# Redesigning a minibinder against a bacterial tautomerase

The starting design was a 76-residue minibinder that laid one strand and one helix against its target, a bacterial tautomerase.

Target sequence: MPLINVKMTHEDGGASKEQKEALSKGITELFASIFNGRGASSAVVIIEEINTDNYAIGGKTVSNIREESK

Starting design: DKKKYKDFEIEIEFDDGSVAPLYMQIEKKEKKTTVIVRVSSKNKKMILLLALLAYLIIKIMDDDDVAIVVKRDDDD

Here is the predicted structure of the unmutated complex.
Amino acid sequence: MPLINVKMTHEDGGASKEQKEALSKGITELFASIFNGRGASSAVVIIEEINTDNYAIGGKTVSNIREESK
Amino acid sequence: DKKKYKDFEIEIEFDDGSVAPLYMQIEKKEKKTTVIVRVSSKNKKMILLLALLAYLIIKIMDDDDVAIVVKRDDDD
């Protein structure tokens, strides 16, 4: 039973409900197609939208990284 | 500023406790979309899975008429 964690930055209003539904279904179907049907009914997909103040790369928050790009 | 971004950290955890990570960033600047993908696996099947997963995410997160540029380390 695979667990697929998707963490994304919450930017520009985040991902829509429809996009999250498509991600969950698409990821499950893709995994199952590659692993001979494993996970088709049992894969767990968790989607988290993370405030850019709480997501950091190389010691800089994404909020700061975006500000430096201006 | 007309740039739009979204960063992703995706982990696939298997029944045996092994983990396959995928990092990607989508950047939209006006009419151009740039996608950076980083995969750290030596397993061919896992690389294929992660590459297809990145493609799926791009297709779902972007609207129609988006140009996609993939950067690779070994294009020399």
């Amino acid at each position: 039973m695979p667990l697929i964690n998707v963490k994304m930055t919450h930017e520009d209003g985040g991902a829509s409900k429809e996009q999250k539904e498509a991600l969950s279904k698409g990821i499950t179907e893709l995994f199952a197609s590659i692993f001979n049907g494993r996970g088709a009914s049992s894969a767990v997909v968790i989607i988290e939208e993370i405030n850019t103040d709480n997501y950091a790369i190389g010691g800089k928050t994404v909020s700061n990284i975006r500000e430096e790009s201006k | 500023d007309k740039k739009k971004y979204k960063d992703f950290e995706i982990e696939i955890e298997f029944d045996d406790g092994s983990v396959a990570p995928l990092y990607m960033q989508i950047e939209k600047k006006e009419k151009k979309t740039t996608v950076i993908v980083r995969v750290s696996s030596k397993n061919k099947k896992m690389i294929l899975l992660l590459a297809l997963l990145a493609y799926l995410i791009i297709k779902i997160m972007d609207d129609d008429d988006v140009a996609i540029v993939v950067k690779r380390d070994d294009d020399d």

The binder's first strand paired with a target strand through backbone hydrogen bonds to target Leu3, Asn5, Lys7 and Thr9. Alongside it, the binder's helix rested mostly nonpolar side chains on the target helix that includes Gln19 through Ile34.

All structures and outcomes here were computed rather than measured, so every statement about binding is a prediction. Each mutant was built on the running best, initially the starting design, and compared with it.

## 1. L52K

Binder Leu52, on the helix, lay against target Leu30. With lysine there, the mutant ranked better and became the running best. Lys52 kept that contact, while small gains and losses elsewhere offered no clear explanation. Lysine may suit an interface edge, where its carbon chain can pack and its charge can reach water.

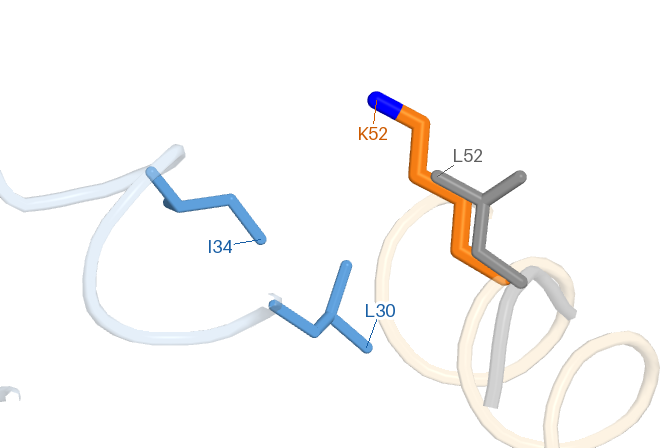
L52K beside target Leu30 and Ile34, with the old side chain gray, the new one orange and target residues blue. In every panel, a dashed line is a polar contact in that particular model; the discussion ignores those that don't recur across predictions.

## 2. K2R, D15S and I60F

In the binder's loops, Lys2 had no steady partner and Asp15 hydrogen-bonded to target Met1. Helical Ile60 touched target Gln19, Ala22 and Leu23. The mutant ranked far worse and could not be placed reliably. Phenylalanine may have crowded the target helix, but no change was tested separately.

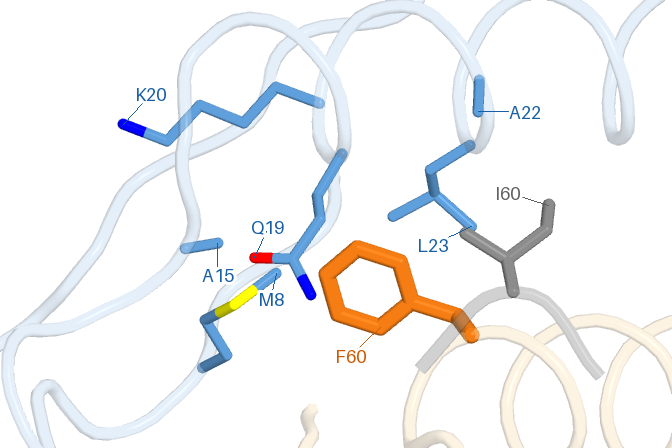
I60F near target Gln19, Ala22 and Leu23.

## 3. E11I

Binder Glu11 paired with target Asn5 across the strands. Isoleucine was predicted to be neutral and was not kept. The hydrogen bond survived, presumably because it needed only backbone atoms.

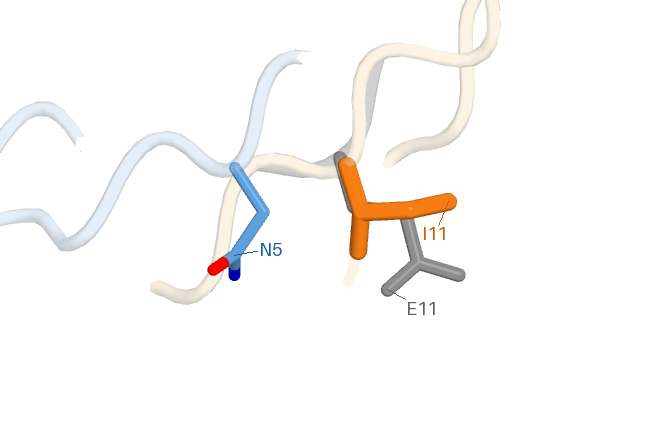
E11I opposite target Asn5.

## 4. L53D

Leu53 of the binder's helix nestled against target Ile27 and Leu30. Aspartate was computed to be strongly unfavorable, leaving no dependable model of the complex. Burying a charge against nonpolar side chains was the likely cost.

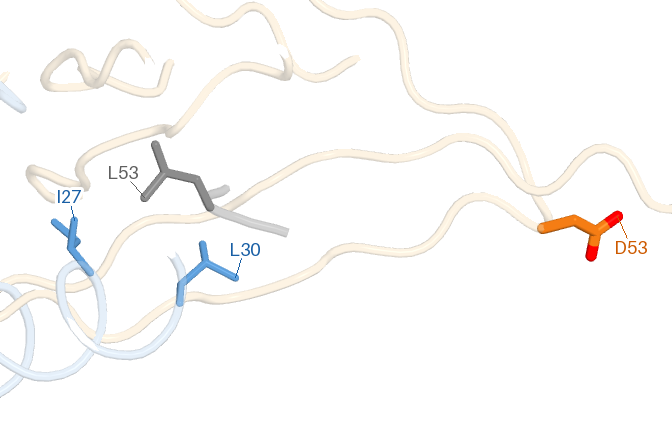
L53D overlaid on the earlier pose, with target Ile27 and Leu30.

## 5. L53R

The same binder leucine, facing target Ile27 and Leu30, became arginine. This mutant also ranked far worse, with its placement uncertain. The failure of both charges suggested a need for a hydrophobic side chain.

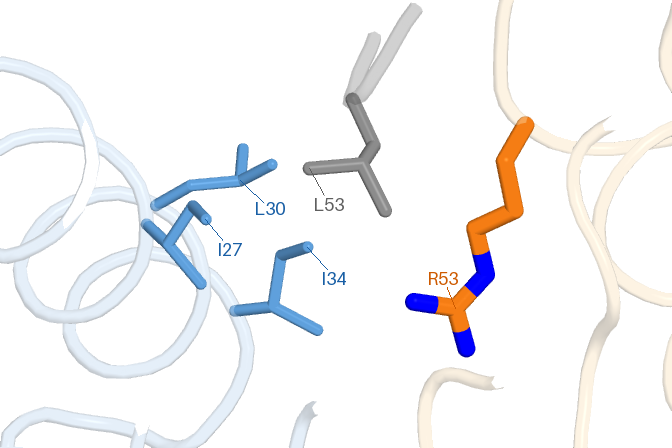
L53R overlaid on the earlier pose, with target Ile27, Leu30 and Ile34.

## 6. K6G

Lys6 of the binder's first strand touched target Met8 and hydrogen-bonded to the backbone of target Glu11. The change was predicted to be deleterious. Gly6 only grazed the target, and its flexibility may have loosened the strand.

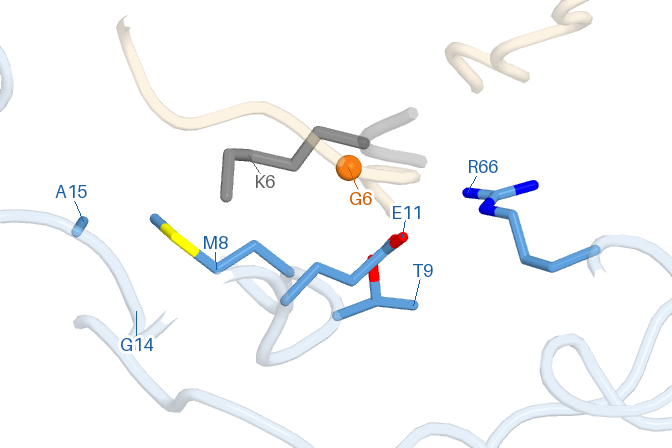
K6G near target Met8, Thr9 and Glu11.

## 7. K4Q

Binder Lys4, early in that strand, leaned on target Asp12. The glutamine mutant ranked about the same and was set aside. Gln4 made the same contact, which apparently needed no positive charge.

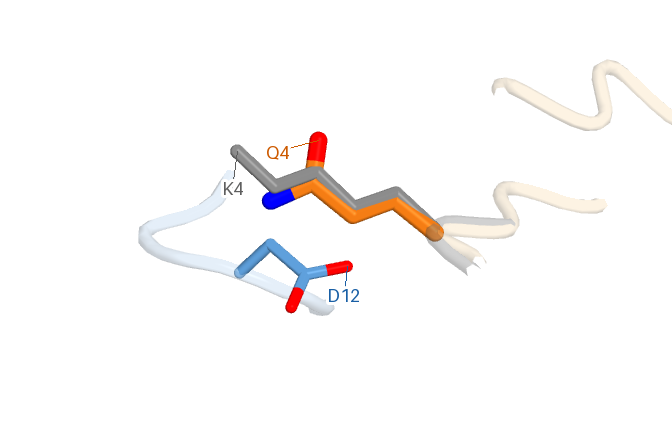
K4Q beside target Asp12.

## 8. D7T

Binder Asp7 paired with target Thr9, touched target Tyr55 and formed a salt bridge with target Arg66, but lay near the negative target Glu11. Threonine was predicted to be neutral and was not adopted. It preserved the pairing and hydrogen-bonded to target Arg66. Relief of repulsion may have offset the lost salt bridge.

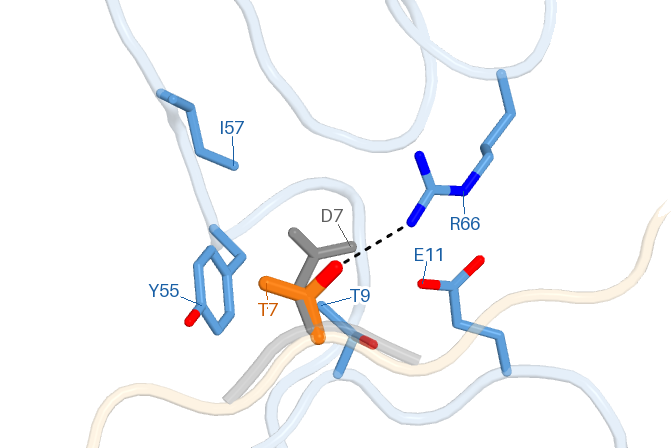
D7T among target Thr9, Glu11, Tyr55 and Arg66.

## 9. F14M

At the strand's end, binder Phe14 only brushed target Phe31 and Phe35 in the running best. Methionine ranked worse. Met14 actually packed against both rings, although binder Leu53 lost target Leu30, so the contacts gave no clear explanation.

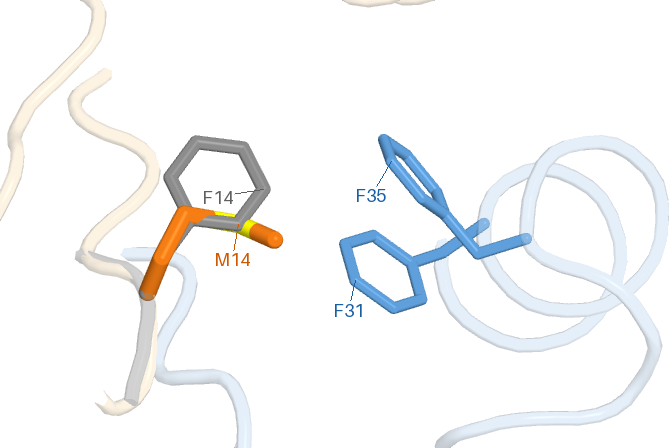
F14M beside target Phe31 and Phe35.

## 10. Y5R, D7Q and I57A

On the binder's strand, Tyr5 and Asp7 both engaged target Arg66, while its helical Ile57 met target Leu23. The combination was computed to be highly unfavorable, and no reliable pose emerged. Repulsion from target Arg66 or a cavity left by alanine could have contributed.

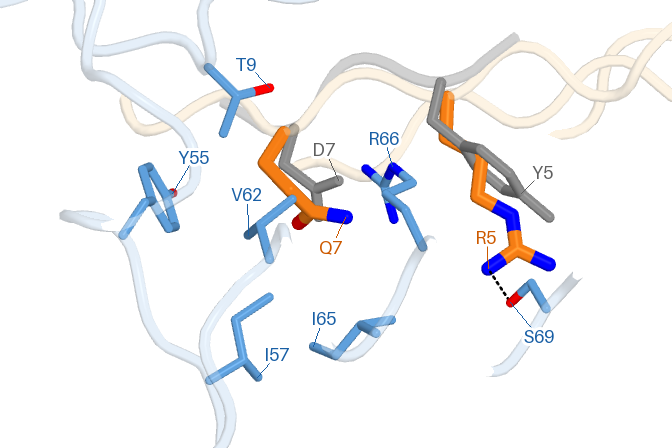
D7Q and Y5R near target Thr9, Tyr55 and Arg66.

## 11. I12V, E13F and D15A

Binder Ile12 touched target Ile4 and Phe31, binder Glu13 paired with target Leu3, and binder Asp15 hydrogen-bonded to target Met1. The mutant ranked level with the running best and was not kept. Val12 retained both contacts, and Phe13 added packing against target Leu3 and Asn5, but Ala15 lost the hydrogen bond. Gains and losses may have cancelled.

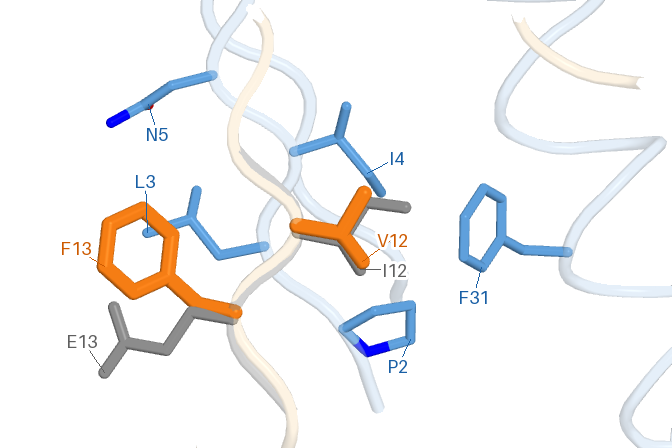
I12V and E13F near target Leu3, Ile4, Asn5 and Phe31.

## 12. K6Q, D7T and E11I

Along the binder's strand, Lys6 reached target Met8 and Glu11, while Asp7 and the binder's own Glu11 paired with target Thr9 and Asn5. Together the changes were predicted to be deleterious. The pairing held, but Gln6 made only glancing contacts. Since the other changes had each been neutral, K6Q was the likeliest cause, though a combined effect remained possible.

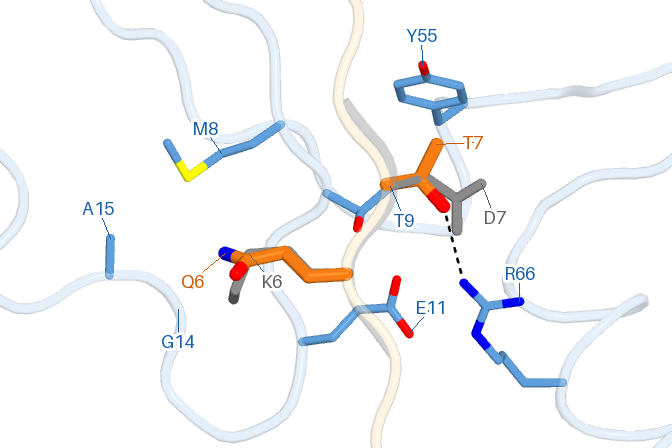
D7T and K6Q near target Met8, Thr9, Glu11 and Arg66.

## 13. E9A, E13N and K71D

Binder Glu9 and Glu13 paired with target Lys7 and Leu3, whereas Lys71, on the binder's fourth strand, had no lasting target contact. The mutant was computed to be favorable, and all three changes were carried forward.

Both pairings persisted, and Asp71 stayed out of the interface. Ala9 packed against target Tyr55, which also gained hydrogen bonds with the backbones of binder Phe8 and Ala9. The smaller side chain may have let the tyrosine approach, but its contribution was not isolated.

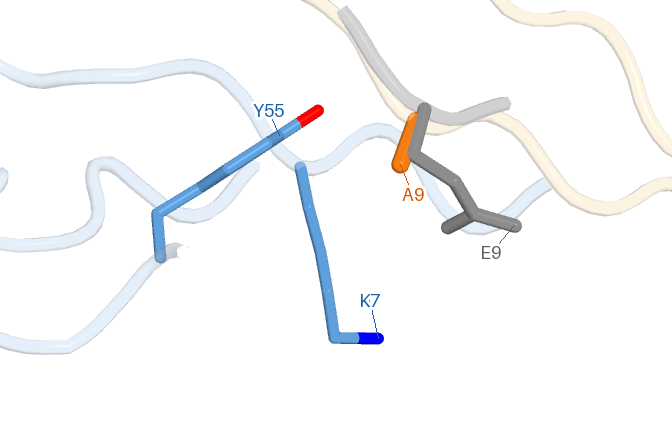
E9A beside target Lys7 and Tyr55.

## 14. E11I

In the new running best, binder Glu11 still paired with target Asn5. Isoleucine was again predicted to be neutral and was left out. The unchanged backbone bond again suggested that this side chain mattered little.

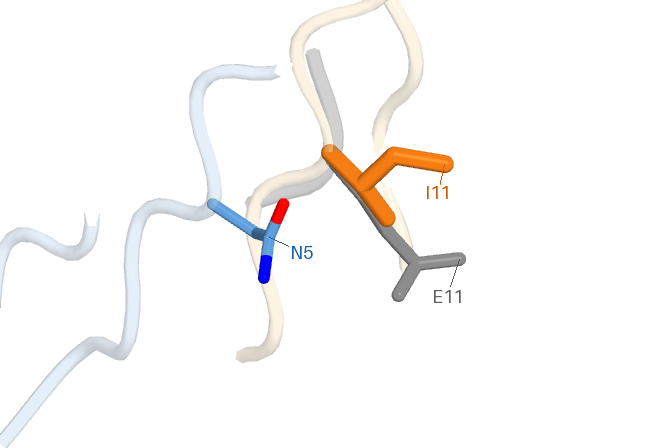
E11I across from target Asn5.

## 15. M61F

Met61 of the binder's helix touched target Gln19. Phenylalanine ranked about the same and was not retained. The ring also reached target Met8 and Ala15, but binder Lys6 and Phe8 lost contacts, possibly offsetting that gain.

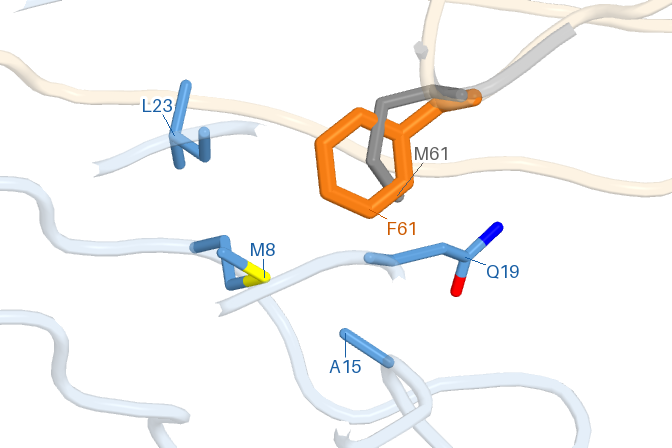
M61F among target Met8, Ala15 and Gln19.

## 16. I12F, Q25W and I60W

Binder Ile12 met target Ile4 and Phe31, and binder Ile60 met target Gln19, Ala22 and Leu23. Gln25, on the binder's second strand, skimmed target Ile57. The mutant ranked far worse. Phe12 kept its partners, Trp25 found no steady one, and Trp60 traded target Ala22 and Leu23 for Ala15. The larger rings probably fitted poorly, though none could be blamed individually.

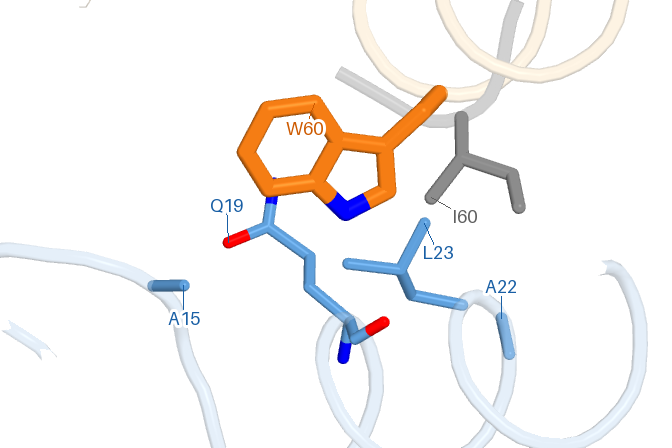
I60W near target Ala15, Gln19, Ala22 and Leu23.

## 17. Y5K, F8E and L49V

On the binder's strand, Tyr5 touched target Arg66, and Phe8 covered target Val6 and Met8. Helical Leu49 met target Leu30, Phe31 and Ile34. The changes were predicted to be strongly deleterious, with no trustworthy pose. A buried charge at position 8 was one plausible cause, and reduced helix packing another.

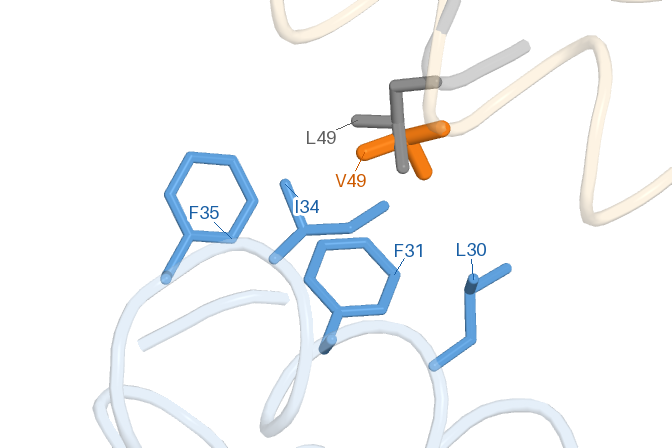
L49V facing target Leu30, Phe31, Ile34 and Phe35.

## 18. Y5F, I10E and E11F

Binder strand residues Tyr5, Ile10 and Glu11 contacted target Arg66, Val6 and Asn5, respectively. This mutant ranked far worse, and its position on the target was unresolved. Glutamate facing the nonpolar target Val6 seemed the likeliest problem, although it was never tested alone.

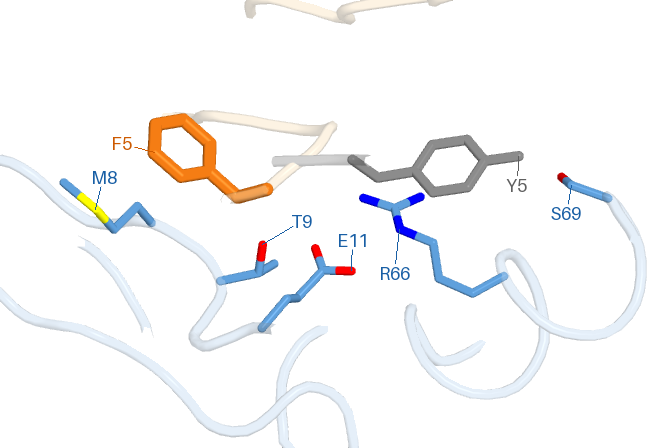
Y5F near target Arg66 and Ser69.

## 19. M46Q, L53I and M61F

On the binder's helix, Met46 had no steady partner, Leu53 touched target Ile27 and Leu30, and Met61 touched target Gln19. The combination was predicted to be beneficial and became the running best.

Gln46 grazed target Phe35, Ile53 kept only target Ile27, and Phe61 met target Ala15 and Gln19. Elsewhere, binder Lys3 and Asn13 gained hydrogen bonds to the backbones of target Ser69 and Leu3, while binder Lys6 lost its contacts. M61F alone had been neutral, so the gain probably involved the other changes, perhaps through a shift in how the helix sat.

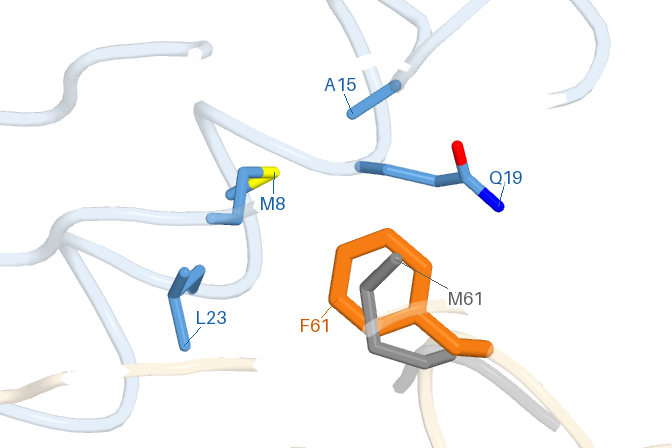
M61F beside target Met8, Ala15, Gln19 and Leu23.

## What the target wants from a binder

The best design overall carried E9A, E13N, M46Q, L52K, L53I, M61F and K71D, and it ranked far better than the start.

Final design: DKKKYKDFAIEINFDDGSVAPLYMQIEKKEKKTTVIVRVSSKNKKQILLLAKIAYLIIKIFDDDDVAIVVDRDDDD

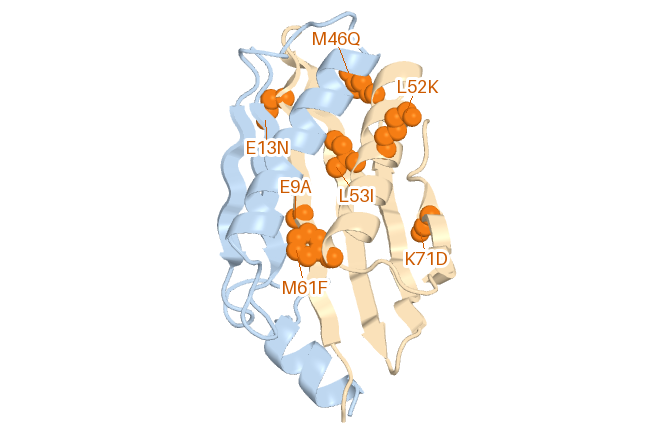
The final complex, with the target pale blue, the binder pale orange and side chains that differ from the start as orange spheres.

The predictions favored a paired strand beside a hydrophobic helix. Binder positions 7, 9, 11 and 13 supplied the backbone pairing and tolerated different side chains, with a small alanine at 9 appearing in one favorable combination. Between them, Phe8, Ile10 and Ile12 supplied nonpolar packing. Phenylalanine was preferred to methionine at 14, and lysine to glycine at 6.

On the binder's helix, the predictions favored aliphatic residues at 49, 53, 56, 57 and 60, covering target Leu23, Ile27, Leu30 and Phe31, with lysine alongside at 52. The clearest thing to avoid was a charge at binder position 53. Mutants with several changes also argued, less directly, against charges at 8 and 10, smaller residues at 49 and 57, and bulky aromatic rings at 60.